The target is a segment of the RRP5 homolog (isoform X2) from the Chinese mitten crab, Eriocheir sinensis. The site is a largely helical surface, with nonpolar side chains flanked by polar and charged ones, and the binder is a three-helix miniprotein of 64 residues. All structures and binding outcomes here are computed, and none has been measured.

Target sequence: MDFETMLQGSPNSSAVWIQFVSFHLESAEVDKAKAVARRALQVMDAQEEEERLNVWTVLLRLEVLYGGPESVAEAYREALATNDQLKVHLAMAMVYAESENPWRPRGCTSTCPRSSVRS

Starting binder: MRRERRAIIYDFFRLIPIVSGVFGGDSDEAIREFALEQMSSSDLSPDQREVFRALLEVIARRSR

Computed backbone of the complex, before any changes:
Amino acid sequence: MDFETMLQGSPNSSAVWIQFVSFHLESAEVDKAKAVARRALQVMDAQEEEERLNVWTVLLRLEVLYGGPESVAEAYREALATNDQLKVHLAMAMVYAESENPWRPRGCTSTCPRSSVRS
Amino acid sequence: MRRERRAIIYDFFRLIPIVSGVFGGDSDEAIREFALEQMSSSDLSPDQREVFRALLEVIARRSR
């Protein structure tokens, strides 16, 4: 798949950028996936607010899934500085909600048992 | 395990339309109900809870 050629024709398409990110995730190349998402935000026109927010949402999810609390907080702060606050808060909240059972993939790294099912 | 990567990628695409649509675009009540439900029914970390609280704060400011 030659994503560089596809992006020459559609540099503002979040769908194409996200397919590129997904390609690296299928190959377990998380650092490259993040780099593609960051590059998208450097390339895409600032007026493409909705498309850029889609890419920010992917970045936030990548940090939740594969990063740590500090990298999540950093990406969140960056997104808030450059996008509508409500939409960024909602995107972050939905990323967390979508990852419900292990908000971090290591839900069991918390030594607390699941006490939410007590009845 | 390699099937889980495909499931994750598929869920990425599902998440994006929801965020862009935002439960009907601008329904602060639906967003508020979502946030309150998550805070009450999920075992959230302090960082996660702070995000839902921040969301509720922004909505409250929009309503004044």

At the start, binder helix 1 runs from the target's Glu26 past Asn54 to Met94, while helices 2 and 3 cover the target stretch from Leu86 to Ala97. Each variant mutates the binder and is compared with the working design, the best one so far.

The variant with I9M and L55T is predicted to bind worse. Binder Ile9 lies against the target's Ser22 and Glu26, and Leu55 against its His89 and Leu90. Threonine is shorter and more polar than leucine and may cover that patch poorly, but the variant has no reliable pose in which to check. The starting binder remains the working design.

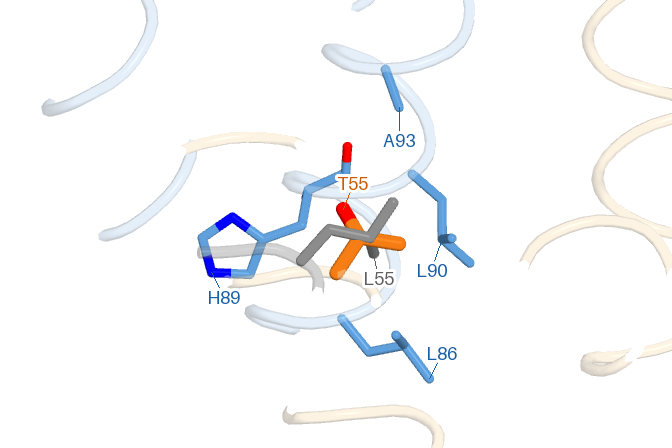
L55T near target Leu86, His89 and Leu90, with the old side chain in gray, the new one in orange and target residues in blue. Here and below, any dashes link polar atoms that lie close in one sampled model; the text goes by what most predictions agree on, which may be fewer bonds.

With S20Q, E37D and S45N, predicted affinity increases, and all three are carried forward. Gln20, in helix 1, keeps the hydrogen bond that serine makes to the target's Asn54. Binder positions 37 and 45 have no consistent target contact before or after. Glutamine's longer reach may suit this polar spot, though the contacts do not explain the gain.

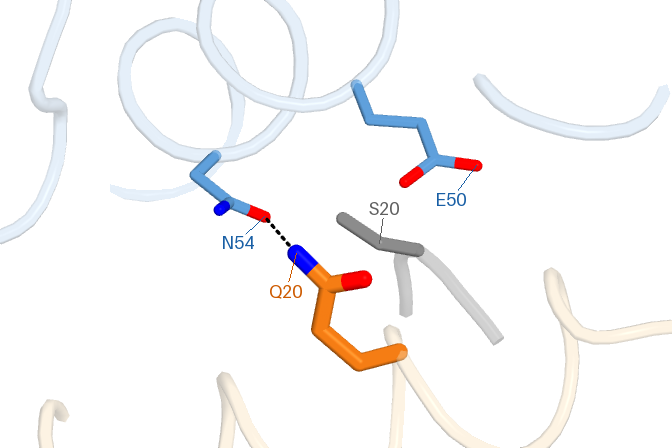
S20Q with target Glu50 and Asn54.

Combining D11L, Q48A and V51A is predicted to be beneficial. Leu11 gives up the aspartate's salt bridge to target Arg61, but also removes a negative charge near target Glu98. In helix 3, Ala48 touches the target's Tyr96 and now Ala97, while Ala51 keeps Met92 and Ala93 and loses Tyr76 and Tyr96. The binder shifts, perhaps because smaller side chains let this helix settle closer. This becomes the working design.

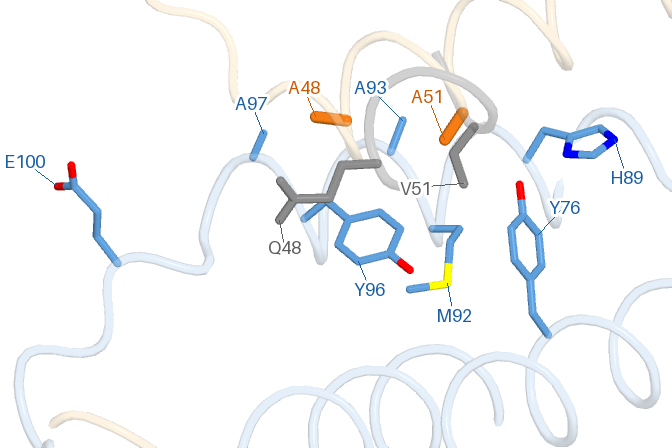
V51A and Q48A facing target Tyr76, Met92, Ala93, Tyr96 and Ala97.

V22L, A54D and L55I together are predicted to be strongly deleterious and are dropped. Each keeps its target partners: Leu90 for position 22, His89 for 54, and Leu86, His89 and Leu90 for 55. The pose moves, however, and binder Phe12 loses target Leu25 and Leu62. Extra bulk, a new charge or a differently branched side chain could each disturb the fit.

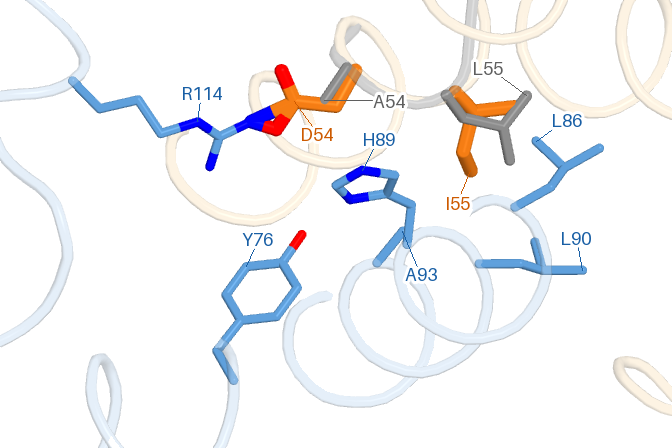
L55I and A54D near target Leu86, His89 and Leu90, with the old binder laid onto the new pose.

The set R3W, L11R and N45V is predicted to be neutral. Leu11 only grazes the target, whereas Arg11 forms a salt bridge with its Glu98 and touches Pro102. Binder Arg14 loses its own bridge to Glu98, so one ion pair may simply replace another. Val45 rests on target Tyr96 and Glu100, and position 3 stays off the interface. The working design is unchanged.

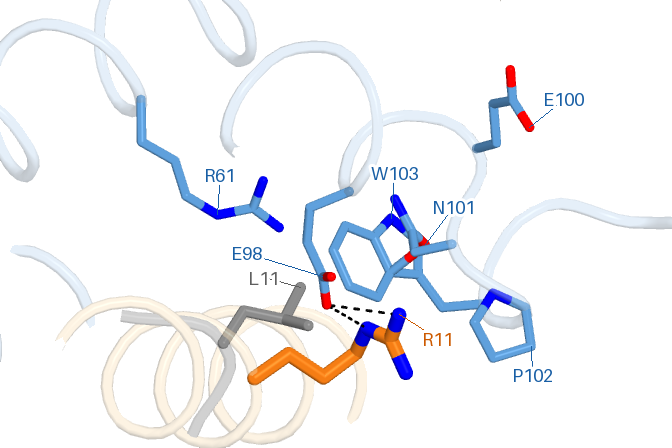
L11R with target Arg61, Glu98 and Pro102.

A variant carrying R14Y, F23L and D47N is expected to be a stronger binder and takes over as the working design. Tyr14 gives up the salt bridge to target Glu98 and finds no lasting partner. Leu23 keeps target Lys87 and Leu90 but leaves Leu86, and Asn47 stays on Tyr96. As the pose shifts, binder Tyr10 comes to lie on target Arg61 and Glu98, so the benefit may come from this repositioning.

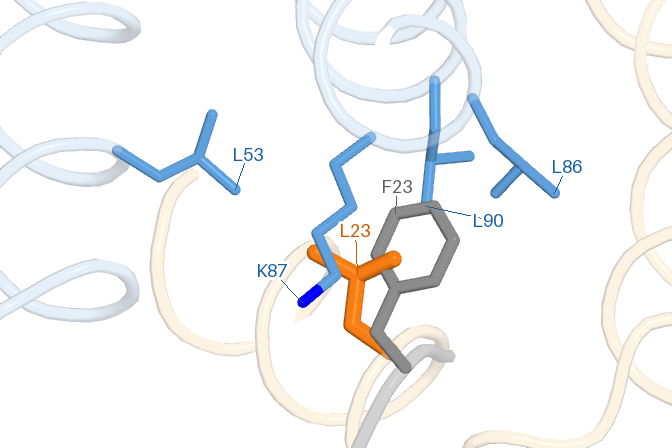
F23L beside target Leu86, Lys87 and Leu90.

Predicted affinity decreases sharply with R2Y, V22Y and L55Y, and none is kept. Tyr22 hardly reaches target Leu90, on which valine sits, and Tyr55 keeps Leu86 and Leu90 but loses His89. Binder position 2 remains out of contact. Large aromatic rings probably fit poorly where compact aliphatic side chains gather around target Leu90.

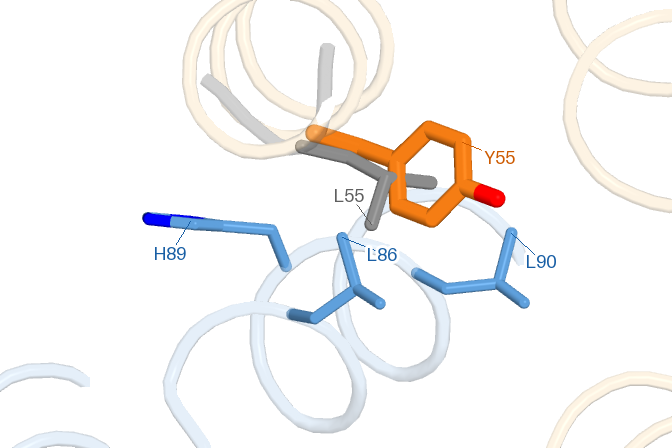
L55Y against target Leu86, His89 and Leu90.

The combination of N45Q, L55D and I59V is predicted to bind much worse and is discarded. In the working design, loop residue Asn45 touches target Tyr96, and Leu55 and Ile59 both cover target Leu86. No dependable pose emerges for the variant. Burying a carboxylate against leucines is a plausible cost, and the shorter Val59 could thin the packing further.

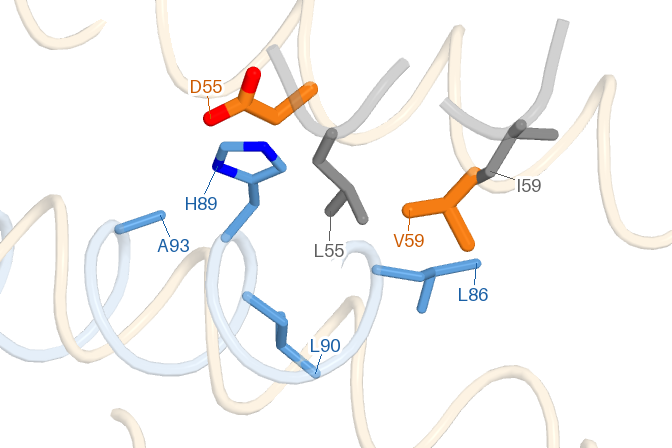
L55D and I59V near target Leu86, His89 and Leu90, with the variant laid onto the earlier pose.

A7E with A54L is expected to give a far weaker binder, so both alanines stay. Ala7, in helix 1, has no regular target partner, while Ala54, in helix 3, lies against target His89. The variant cannot be placed with confidence. Leucine may be too large for the gap beside His89, although an effect of the added charge at position 7 cannot be excluded.

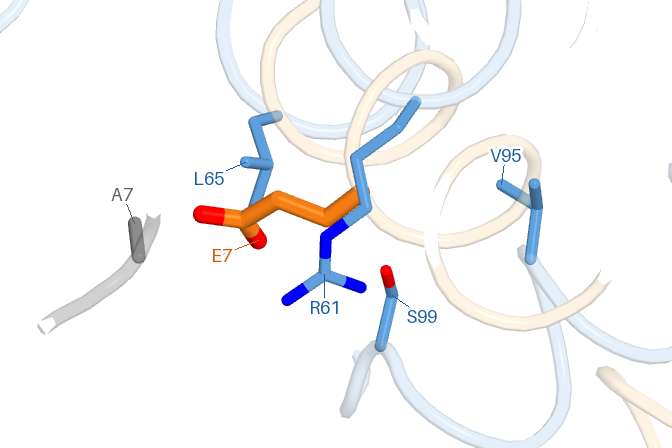
A7E near target Arg61, Leu65, Val95 and Ser99, with the variant laid onto the earlier pose.

On its own, V58T leaves predicted affinity essentially unchanged and is not adopted. Binder Val58, late in helix 3, touches target Leu86. Threonine keeps that contact and adds target Gln85, with a shift in pose. The two side chains have nearly the same shape, and this edge of the patch seems able to accommodate a hydroxyl.

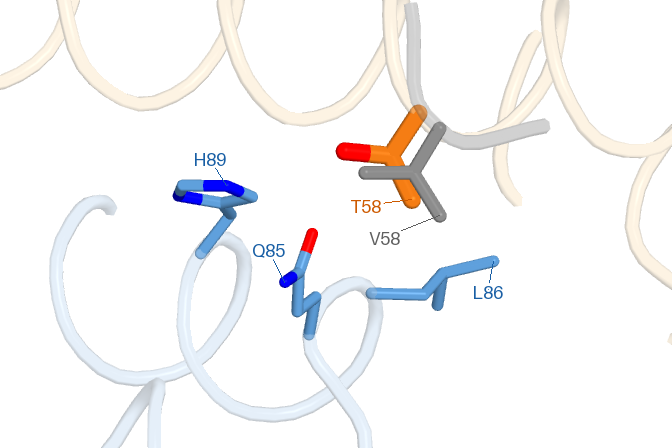
V58T with target Gln85, Leu86 and His89.

The pair A51Y and L55W is predicted to be highly deleterious and is set aside. Binder Ala51 sits on target Met92 and Ala93, and Leu55, one turn along, on Leu86, His89 and Leu90. The variant yields no trustworthy pose. Two bulky rings on this face could well hold helix 3 away from the target.

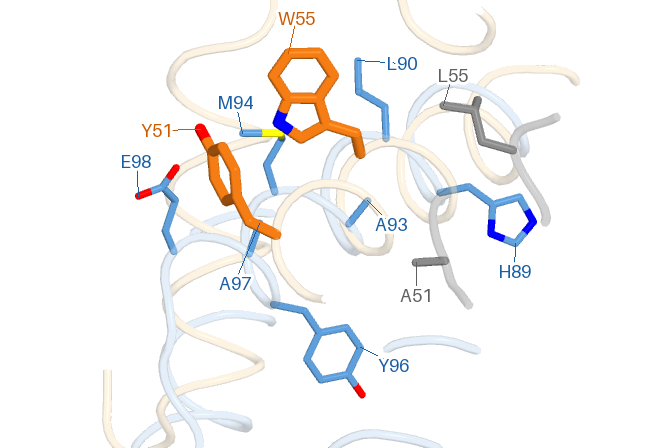
A51Y and L55W near target His89, Leu90, Ala93 and Tyr96, with the variant laid onto the earlier pose.

With R2E, F12N and A51M, the binder is predicted to bind worse, and the working design stands. Asn12 trades the phenylalanine's nonpolar contact with target Ile18 for a hydrogen bond to target Arg61. Met51 keeps target Met92 and Ala93 and extends to Tyr76 and Tyr96, while position 2 still touches nothing consistently. The added contacts may not repay the lost hydrophobic surface at 12, or the methionine may crowd helix 3.

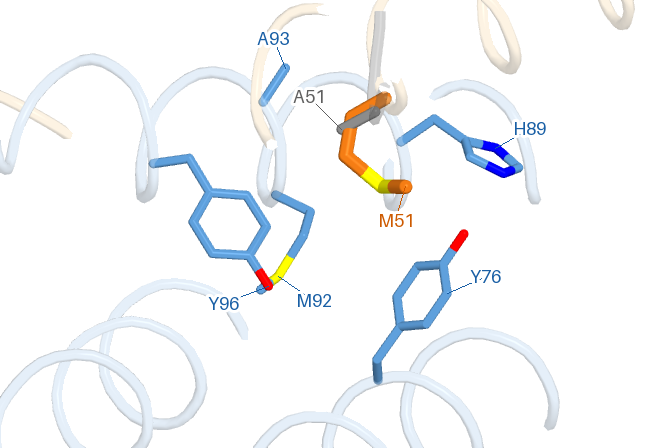
A51M among target Tyr76, Met92, Ala93 and Tyr96.

Introducing I16L, D43S and F52L decreases predicted affinity, and the variant is dropped. Leu16 keeps target Asn54 and adds Thr57, Leu52 stays on target Ala93, and loop position 43 remains clear of the target. The pose shifts, and binder Leu15 loses target Thr57 and Val95. Even conservative swaps may therefore unseat a neighbor.

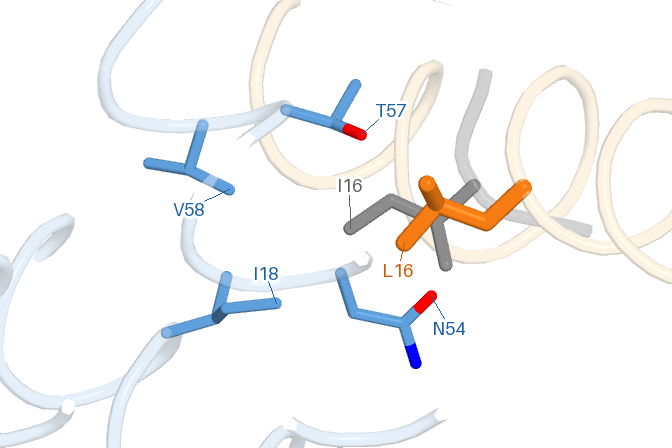
I16L with target Ile18, Asn54, Thr57 and Val58.

The variant with D28N, L44I and L55E is expected to be a much weaker binder and is not retained. Binder Asp28 and Leu44 only brush target Leu86 and Ala97, respectively, whereas Leu55 is well seated on Leu86, His89 and Leu90. With no credible pose for the variant, the cause is uncertain, but a charge on that largely nonpolar patch is the likeliest one.

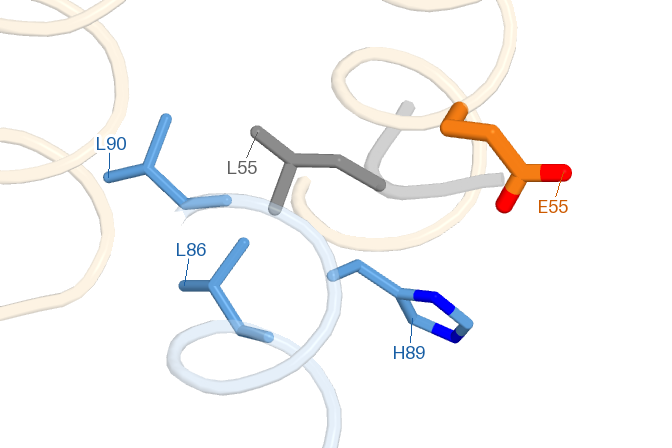
L55E near target Leu86, His89 and Leu90.

The single mutation I18R is predicted to be beneficial and joins the working design. Binder Ile18, in helix 1, scarcely meets target Met94, while arginine lies against it, and binder Ile16 gains target Thr57. Arginine's long aliphatic stem can cover a methionine while leaving its charge exposed. The nearby target Glu98 may also favor that charge, though no salt bridge is seen at this stage.

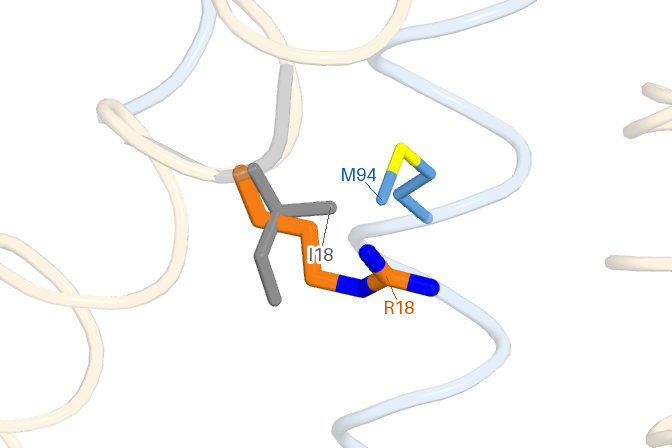
I18R beside target Met94.

I8T plus F12M is predicted to bind better, and both are kept. Binder position 8 moves from target Leu65 to Ser22, a reasonable neighbor for threonine. Phe12 here spans target Ile18, Leu25, Val58, Arg61 and Leu62, whereas Met12 lies on Ile18 and Gln19. Binder Tyr10 regains target Arg61 and Leu11 picks up target Val58, suggesting that the slimmer side chains let helix 1 seat differently.

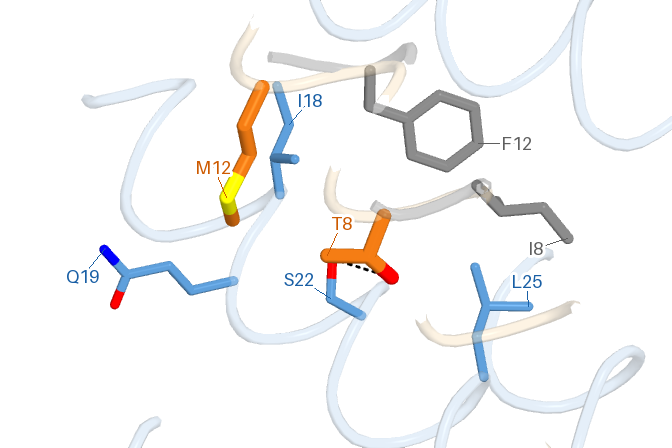
F12M and I8T near target Ile18, Gln19, Ser22 and Leu25, with the old binder laid onto the new pose.

That variant is the best overall. It is predicted to bind far better than the starting binder, with a confidently modelled interface, and carries I8T, D11L, F12M, R14Y, I18R, S20Q, F23L, E37D, S45N, D47N, Q48A and V51A.

Final binder: MRRERRATIYLMFYLIPRVQGVLGGDSDEAIREFALDQMSSSDLNPNAREAFRALLEVIARRSR

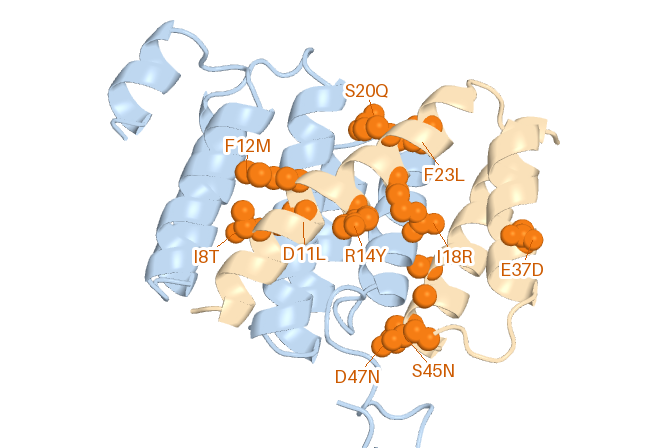
The final complex, with the target in pale blue, the binder in pale orange and side chains that differ from the start as orange spheres.

The predictions favor a binder that covers the target's Leu86, His89, Leu90 and Met94 with moderately sized nonpolar side chains. Binder Leu55 is central, supported by Val19, Val22, Leu23, Phe34 and Ile59. Every variant replacing Leu55 fares worse, whether with a polar, acidic, aromatic or β-branched residue, although each also carries other mutations. Alanine appears to suit binder positions 48, 51 and 54, where helix 3 passes close to the target.

Along helix 1, the predictions favor nonpolar residues at 11, 12, 15 and 16, and a hydrogen bond from Gln20 to target Asn54. Arginine at 18 is the one gain traced to a single mutation, and in the final model it both covers target Met94 and pairs with Glu98. Tyr10 lies on target Arg61, Glu98, Pro102 and Trp103. Polar groups fit at the rim, where binder position 58 tolerates threonine and binder Arg61 and Arg62 meet target Gln85 and Asp84. The changes to avoid are acidic residues against the leucine patch, added bulk at binder positions 22, 51, 54 and 55, and probably a small polar residue at 12.